# Side chains at the interface of a minibinder and a DUF5615 protein

The target is a DUF5615 domain-containing protein from Actinomycetota.

Target sequence: MKLALDHHYSRRIAEQLRELGHDVVAAVEVGWETMEDTDVLDRCRDEGRALLTNNVADFALIARRWQESGQEHLGIVFTSDSSMPRTMDTIGRYVEVLDDLMSQYPGRLAFAGRVHWLNG

Starting binder sequence: SMTLRERMEEALRELGMSESEGIELLRRFLASNGFIIPDAEKFVREDEAAFVDFLEFLVRTGTLEEVKRYAQ

This is the structural model for those sequences.
């Protein structure tokens, strides 16, 4: 899979995953910080990317609306701050679990239409 | 500012729901997206912030009835 991190995640996560050979961008690297959520998900689909986000309710509703209208996203990975804090001390944990997940689903369509809760 | 508990109670009041009704709505809504929560009350105790965020999302966006429809 190819992955995009929404603007709430450190660019260092994307940098380290790219060092491991994964195709990852962070929203803060590509200027997506001010985009509406539906535009973020549209852009991810157009670029062949799953989305990592902690905005669970927002994207879960968009995903249901897309399903109803016959549209499909290429995967959404959810985190919560309780299970996966977004601090400098947890960057390595994010890299570890995302490397494992992305290695498990290398094809761009293998995660299409799926939602996944990332556990640390 | 307000605690998570105070935010939860305020959001539930605005939505006209009990805490148990809100937890069940969250469980069913996430299940409709393919995420199964075996013990929703435990899930919320362990991640109260995620539940509060969900309730406040419904208040902010006015989407309670749409979310209820998907959660059927």
């Amino acid at each position: 899979m190819k992955l995009a991190l929404d603007h709430h995640y450190s660019r260092r996560i994307a940098e380290q995953l790219r060092e491991l050979g994964h195709d990852v961008v962070a929203a803060v690297e590509v200027g997506w910080e001010t985009m509406e959520d539906t535009d973020v998900l549209d852009r991810c689909r157009d670029e062949g990317r799953a989305l990592l986000t902690n905005n669970v309710a927002d994207f879960a509703l968009i995903a249901r609306r897309w399903q109803e209208s016959g549209q499909e996203h290429l995967g959404i990975v959810f985190t919560s701050d309780s299970s996966m804090p977004r601090t400098m001390d947890t960057i390595g944990r994010y890299v570890e679990v995302l490397d494992d997940l992305m290695s498990q689903y290398p094809g761009r369509l293998a995660f299409a239409g799926r939602v996944h809760w990332l556990n640390g | 500012s307000m605690t998570l508990r105070e935010r939860m109670e305020e959001a539930l009041r605005e939505l006209g729901m009990s805490e148990s009704e809100g937890i069940e709505l969250l469980r069913r809504f996430l299940a409709s997206n393919g995420f199964i929560i075996p013990d929703a009350e435990k899930f919320v105790r362990e991640d109260e912030a995620a539940f509060v965020d969900f309730l406040e999302f419904l208040v902010r966006t006015g989407t309670l009835e749409e979310v209820k429809r998907y959660a059927q």

All structures and binding effects described here are computed predictions, and none has been measured.

## The serine loop

Trial 1 changes Ala49 to Asp in the binder's fourth helix, and the design ranks far higher than the start. Alanine has no lasting contact with the target. Aspartate hydrogen bonds to Ser80 and Ser82 in a target loop, and to the backbone of Asp81 and Ser82. A carboxylate suits hydroxyl and backbone donors, which probably outweighs the nearby negative charge of target Asp81. This design becomes the template, the running best on which mutations are made and judged.

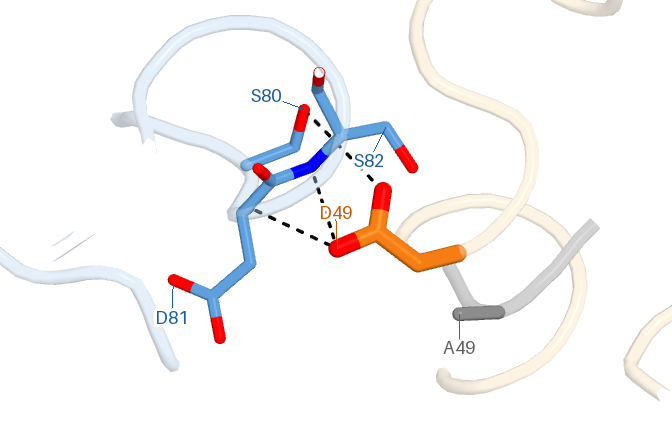
Ala49 to Asp beside target Ser80, Asp81 and Ser82, with the old side chain gray, the new one orange and target residues blue. Dashes in these pictures mark polar contacts in a single prediction; the description keeps to bonds found in a majority of the models.

Trial 2 takes the same position from Asp49 to Tyr and ranks far lower. Tyrosine keeps none of the loop hydrogen bonds, and binder Asp47 loses its hold on target Ser80 and Ser83. A bulky ring seems a poor substitute for a compact acceptor, so Asp49 stays.

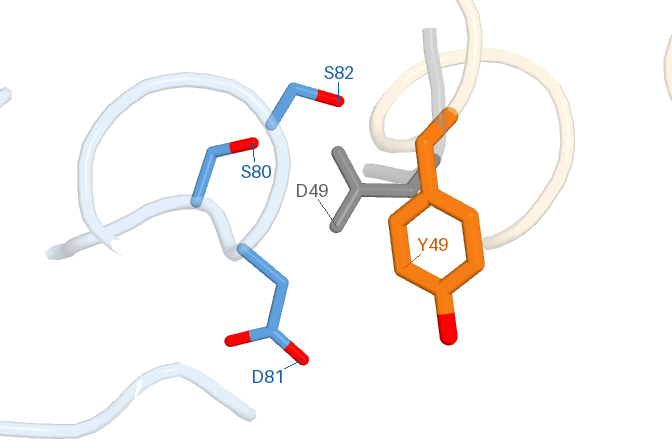
Asp49 to Tyr, with target Ser80, Asp81 and Ser82.

## Between the target's helix and strands

Trial 3 pairs Asn33 to Ile, in the binder's second helix, with Glu48 to Pro, in its fourth. Together they are predicted to stabilize the complex. Isoleucine gives up a hydrogen bond to the backbone of target Ala60, but still lies against Ala60, Arg64 and Val115 and adds Ala63 and Phe78. Position 48 only grazes target Ser82 either way. Better filling of a largely nonpolar patch is a plausible cause, though the two effects cannot be separated. Both mutations join the template.

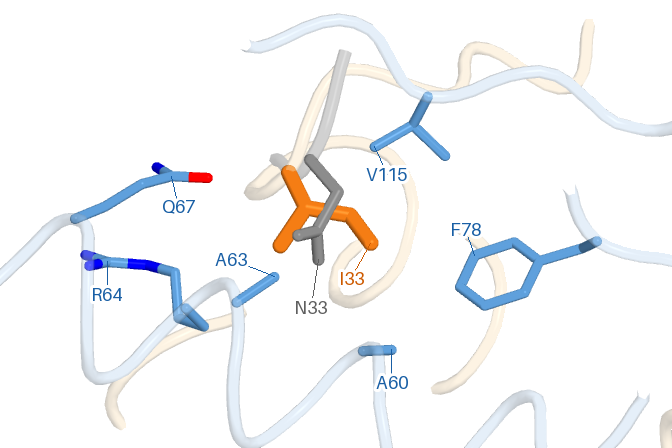
Asn33 to Ile among target Ala60, Ala63, Arg64, Phe78 and Val115.

In trial 4, Phe35 to Met in a binder loop and Glu66 to Trp in the fifth helix rank far lower. In the template, Phe35 rests on target Trp117, while Glu66 touches target Leu61 and forms a salt bridge with Arg65. The variant cannot be placed reliably on the target, so there are no new contacts to explain the drop. Neither mutation is kept.

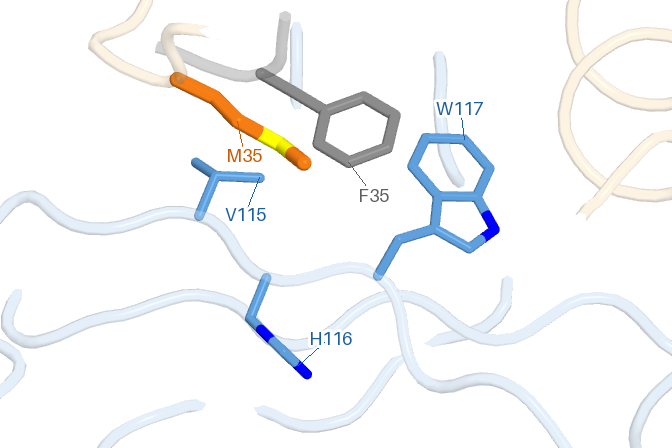
Phe35 to Met, with target Val115, His116 and Trp117.

Ile33 to Leu and Arg69 to Lys, in trial 5, are predicted to destabilize the complex. Leucine stays on the target helix but no longer reaches the strand residues Phe78 and Val115. In the binder's fifth helix, lysine loses the salt bridge to target Glu68, and neighbouring Tyr70 loses its hydrogen bond to that residue. Both swaps preserve chemistry while altering shape, and either could be responsible. The template stands.

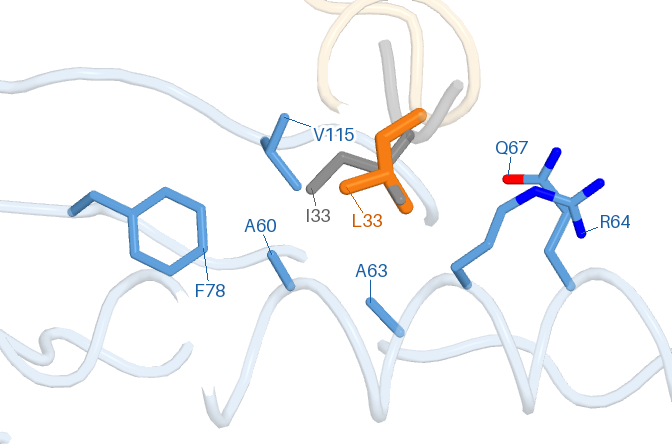
Ile33 to Leu near target Ala60, Ala63, Arg64, Phe78 and Val115.

Trial 6 makes two mutations in binder loops, Phe35 to Leu and Asp47 to Asn, and ranks higher. Leucine spreads across target Val115, His116 and Trp117, where phenylalanine meets only Trp117. Asparagine keeps the hydrogen bond to target Ser80, trades Ser82 for Ser83 and also touches Trp117. Binder Asp49 gains backbone hydrogen bonds to target Asp81 and Ser82, so removing a negative charge may ease the approach to this loop. Both mutations are carried forward.

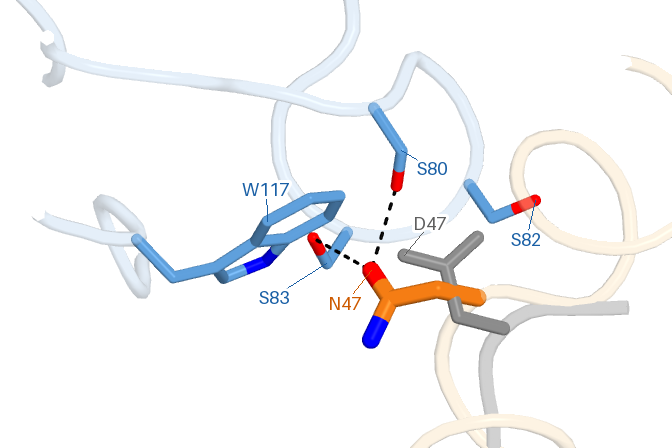
Asp47 to Asn beside target Ser80, Ser82, Ser83 and Trp117.

With Phe29 to Val and Leu35 to Ala, trial 7 is predicted to destabilize the complex strongly. From the binder's second helix, Phe29 covers target Ala60, Leu61 and Arg64, whereas valine scarcely reaches Ala60. Alanine retains only target Val115. The likely cost is lost nonpolar packing at one or both sites, and the pair is dropped.

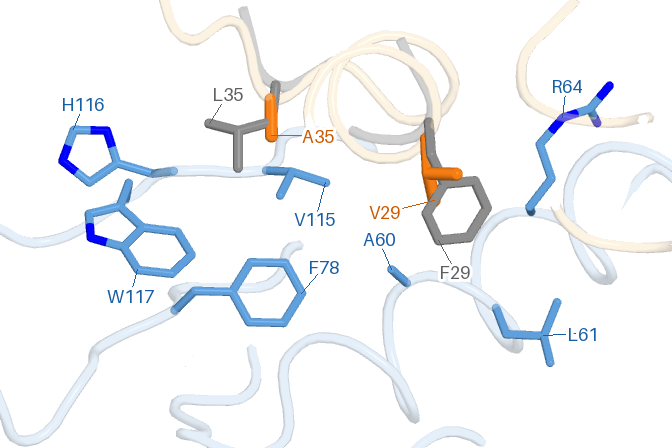
Phe29 to Val and Leu35 to Ala, with target Ala60, Leu61, Arg64, Val115, His116 and Trp117.

Trial 8 combines Asn47 to Leu with Phe57 to Asn, and the result ranks far lower. Leucine sits against the target's serine loop, but its side chain cannot hydrogen bond. In the binder's fourth helix, Phe57 lies across target Ala57, Asp58 and Leu61, while asparagine bonds to Asp58 and leaves Leu61. Each site appears to receive the chemistry better suited to the other, and the template is unchanged.

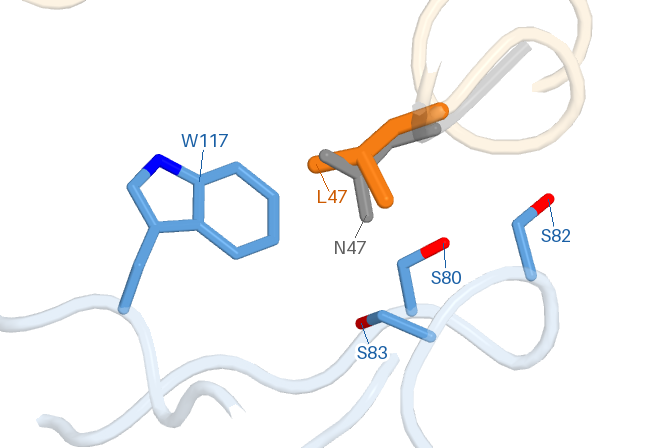
Asn47 to Leu near target Ser80, Ser82, Ser83 and Trp117.

## The rim and the surface around target Trp117

Trial 9, Glu46 to Asn with Tyr70 to Met, ranks about level with the template. Position 46, in the binder's third helix, only brushes target Ser82 and Ser83 in either form. In the fifth helix, methionine keeps tyrosine's contacts with target Leu61 and Arg64 but loses the hydrogen bond to Glu68, which suggests that bond is dispensable. Neither mutation is adopted.

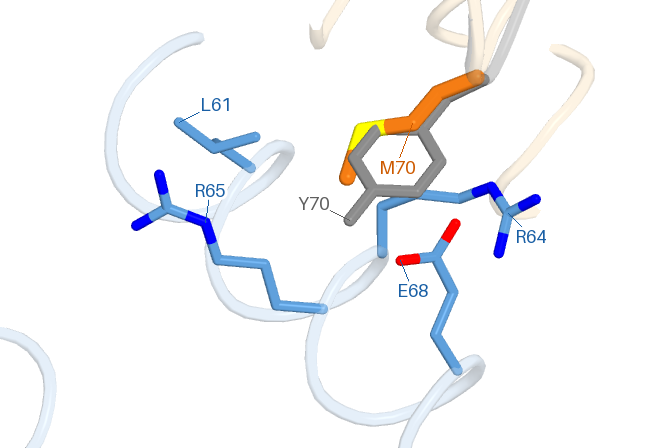
Tyr70 to Met, with target Leu61, Arg64, Arg65 and Glu68.

Trial 10 returns Leu35 to Phe and changes Arg60 to Leu, with little predicted effect on stability. Phenylalanine touches target Val115 and Trp117 but misses His116. In the binder's fourth helix, Arg60 has only a glancing contact with target Asp58 to lose. This hints that Asn47 matters more than Leu35 in trial 6, although neither is tested alone. The template keeps Leu35 and Arg60.

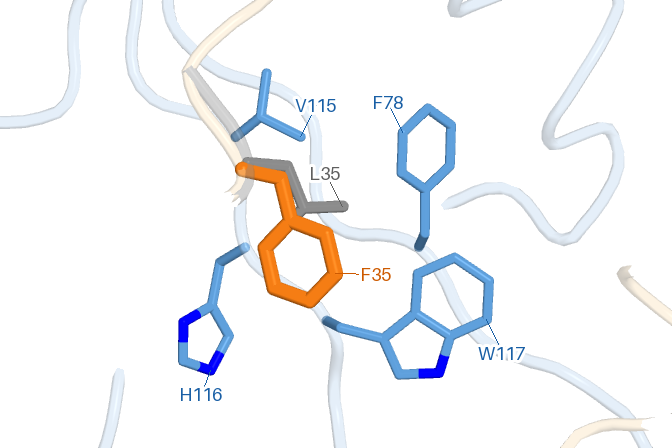
Leu35 to Phe beside target Phe78, Val115, His116 and Trp117.

Phe43 to Glu, alone in trial 11, is predicted to destabilize the complex. From the binder's third helix, phenylalanine leans on target Trp117, while glutamate finds no steady partner. Binder Asn47 also loses its hydrogen bonds to target Ser80 and Ser83. The ring probably both covers the tryptophan and helps position the adjoining binder loop, and it is retained.

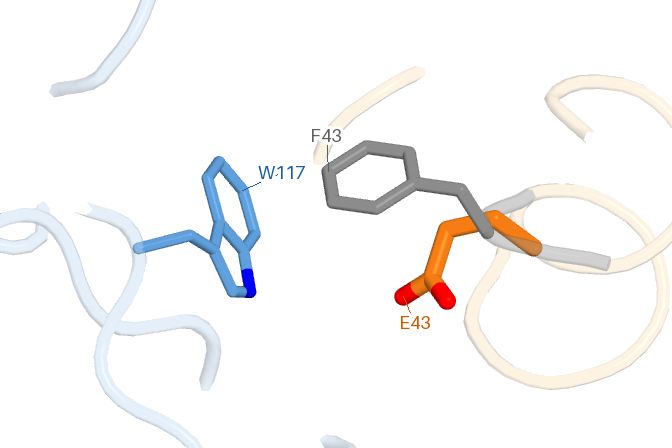
Phe43 to Glu, with target Trp117.

In trial 12, Glu46 to Asp and Tyr70 to Lys leave the ranking essentially unchanged. The shorter acid still just skims the target's serine loop. Lysine loses target Leu61 but forms a salt bridge with Glu68 and a backbone hydrogen bond with Arg64, perhaps an even exchange. The template stays as it is.

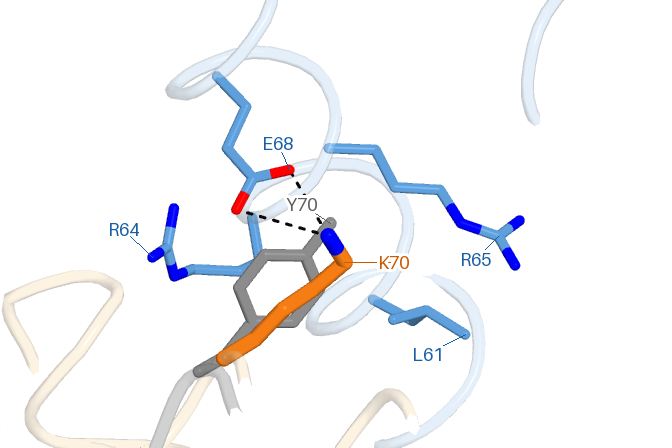
Tyr70 to Lys near target Leu61, Arg64, Arg65 and Glu68.

Trial 13 changes only Tyr70 to His and ranks about the same. The smaller ring touches target Arg64 and Glu68, without tyrosine's hydrogen bond or its contact with Leu61. Tyr70 remains, but the position appears to accept quite different side chains.

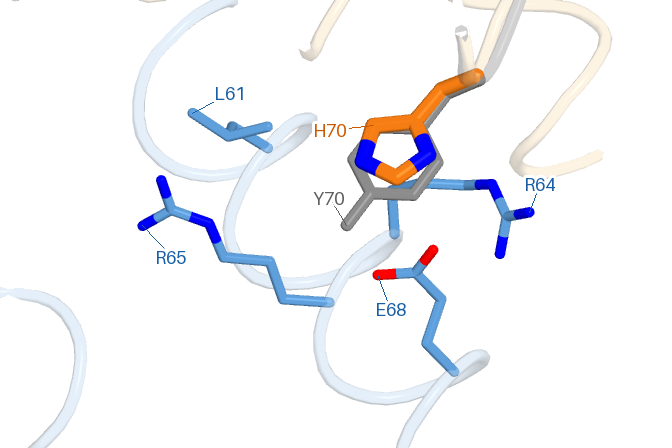
Tyr70 to His, with target Leu61, Arg64, Arg65 and Glu68.

Glu66 to Met, in trial 14, is predicted to be neutral. The salt bridge with target Arg65 gives way to packing against Leu61 and Arg65, while binder Thr63 loses touch with target Leu61. Either the new packing compensates or the salt bridge contributes little, as is common for charges exposed to water. Glu66 stays.

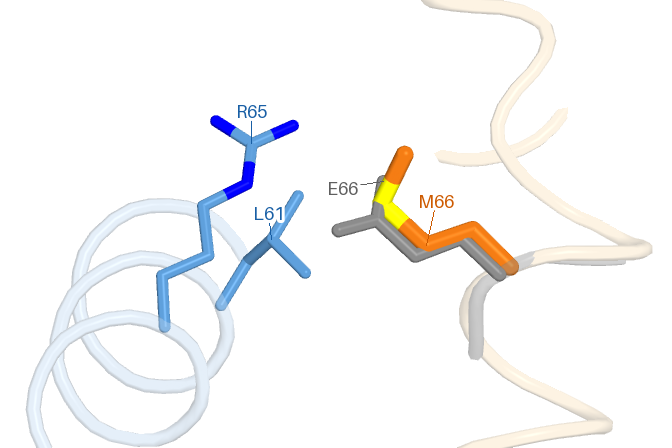
Glu66 to Met beside target Leu61 and Arg65.

## The binder's helices and the target's helical face

Trial 15 introduces Glu14 to Gln in the binder's first helix and Phe51 to Tyr in its fourth, and the ranking holds steady. Neither position makes a lasting target contact before or after, which fits the lack of effect from these mild swaps. They are not carried forward.

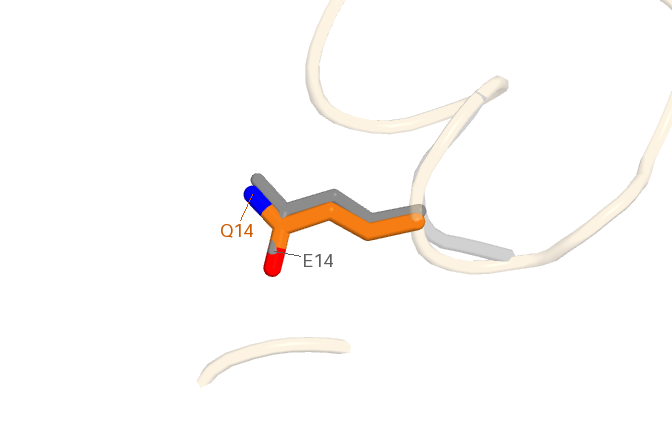
Glu14 to Gln, with no target residue close enough to be drawn.

For Phe54 to Leu, trial 16 predicts no real change in stability. Both side chains reach from the binder's fourth helix to target Ala57, so a smaller nonpolar group seems sufficient, even though binder Phe29 slips off target Arg64. The template retains Phe54.

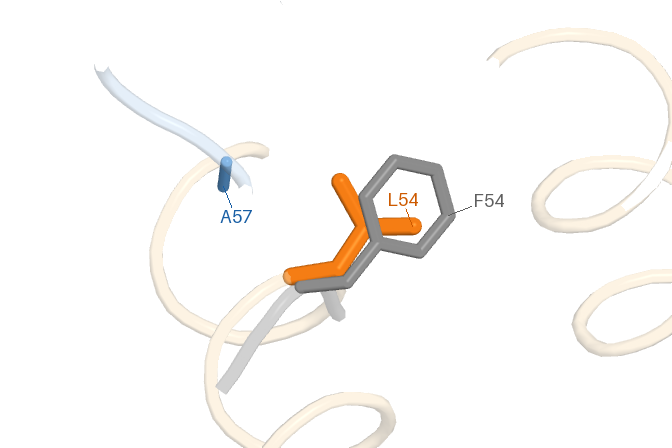
Phe54 to Leu next to target Ala57.

Trial 17 couples Phe29 to Met with Ile33 to Phe and ranks far lower. Methionine meets the same target residues as the ring it replaces. Phe33 touches target Ala60, Phe78 and Val115 but leaves Ala63 and Arg64, and binder Ser32 loses its backbone hydrogen bond with target Gln67. The larger ring may shift the binder's second helix, though a cost from the flexible methionine cannot be excluded. Both are discarded.

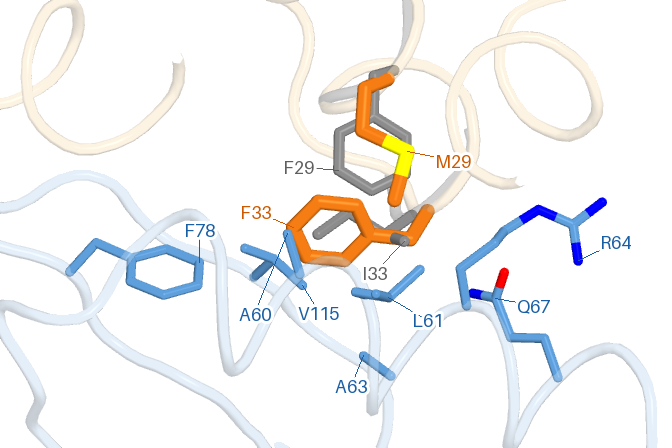
Phe29 to Met and Ile33 to Phe among target Ala60, Leu61, Ala63, Arg64, Gln67, Phe78 and Val115.

Ile33 to Glu and Phe57 to Leu, in trial 18, are predicted to destabilize the complex. Glutamate hydrogen bonds to the backbone of target Arg64 but loses Val115, and the bond between binder Ser32 and target Gln67 again disappears. Leucine keeps the contacts with target Ala57, Asp58 and Leu61. A charge in the nonpolar patch is the likelier problem, and the template is left alone.

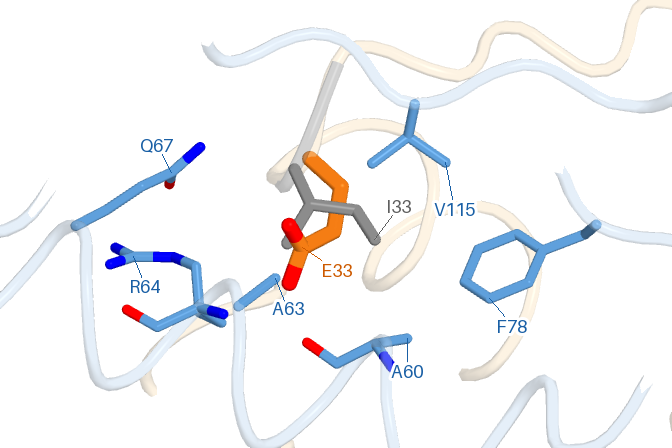
Ile33 to Glu near target Ala60, Ala63, Arg64, Gln67 and Val115.

Trial 19 pairs Glu46 to Asp with Phe57 to Leu and ranks on a par with the template, which is kept. Position 46 remains at the fringe of the target's serine loop, and leucine again covers phenylalanine's partners. Its tolerance here points to Glu33 as the main cause of the drop in trial 18.

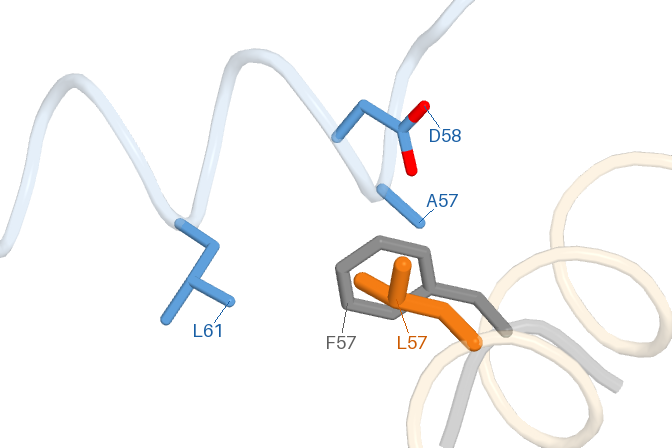
Phe57 to Leu, with target Ala57, Asp58 and Leu61.

## The whole interface

The best design is the template from trial 6, which ranks far higher than the start and has a confidently predicted interface. It carries Asn33 to Ile, Phe35 to Leu, Asp47 to Asn, Glu48 to Pro and Ala49 to Asp.

Final binder sequence: SMTLRERMEEALRELGMSESEGIELLRRFLASIGLIIPDAEKFVRENPDAFVDFLEFLVRTGTLEEVKRYAQ

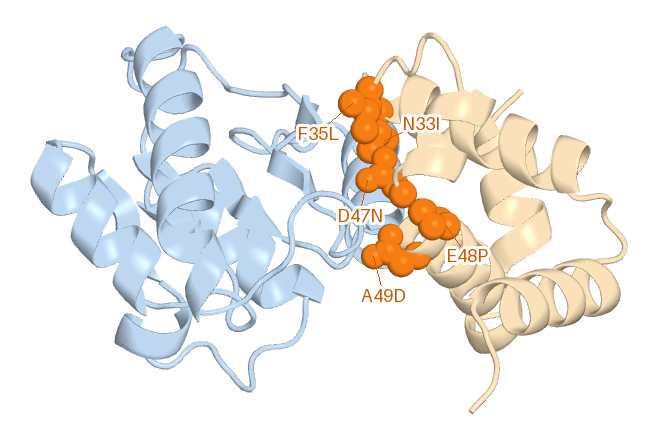
The final complex, with the target pale blue, the binder pale orange and side chains that differ from the start as orange spheres.

At the target's serine loop, the predictions favor compact hydrogen-bonding side chains. Binder Asp49 has the clearest support, and Asn47 appears to complement it. Designs with alanine or tyrosine at 49, or leucine at 47, rank far lower, the last alongside a second mutation.

Across the target's helix and strands, they favor well-fitted nonpolar groups: binder Phe43 against target Trp117, Phe29 against the helix, Ile33 between helix and strands, and leucine or phenylalanine at binder positions 35, 54 and 57. Glutamate is best avoided at 43 and probably at 33. Evidence from paired mutations also cautions against leucine or phenylalanine at 33, small side chains at 29 and 35, and asparagine at 57.

The rim is more forgiving. Binder positions 46, 60 and 70 tolerate the replacements tried, and 66 accepts methionine, although tryptophan there is part of a pair that ranks far lower. What the predictions favor most is a snug nonpolar surface beside short polar side chains that engage the serine loop.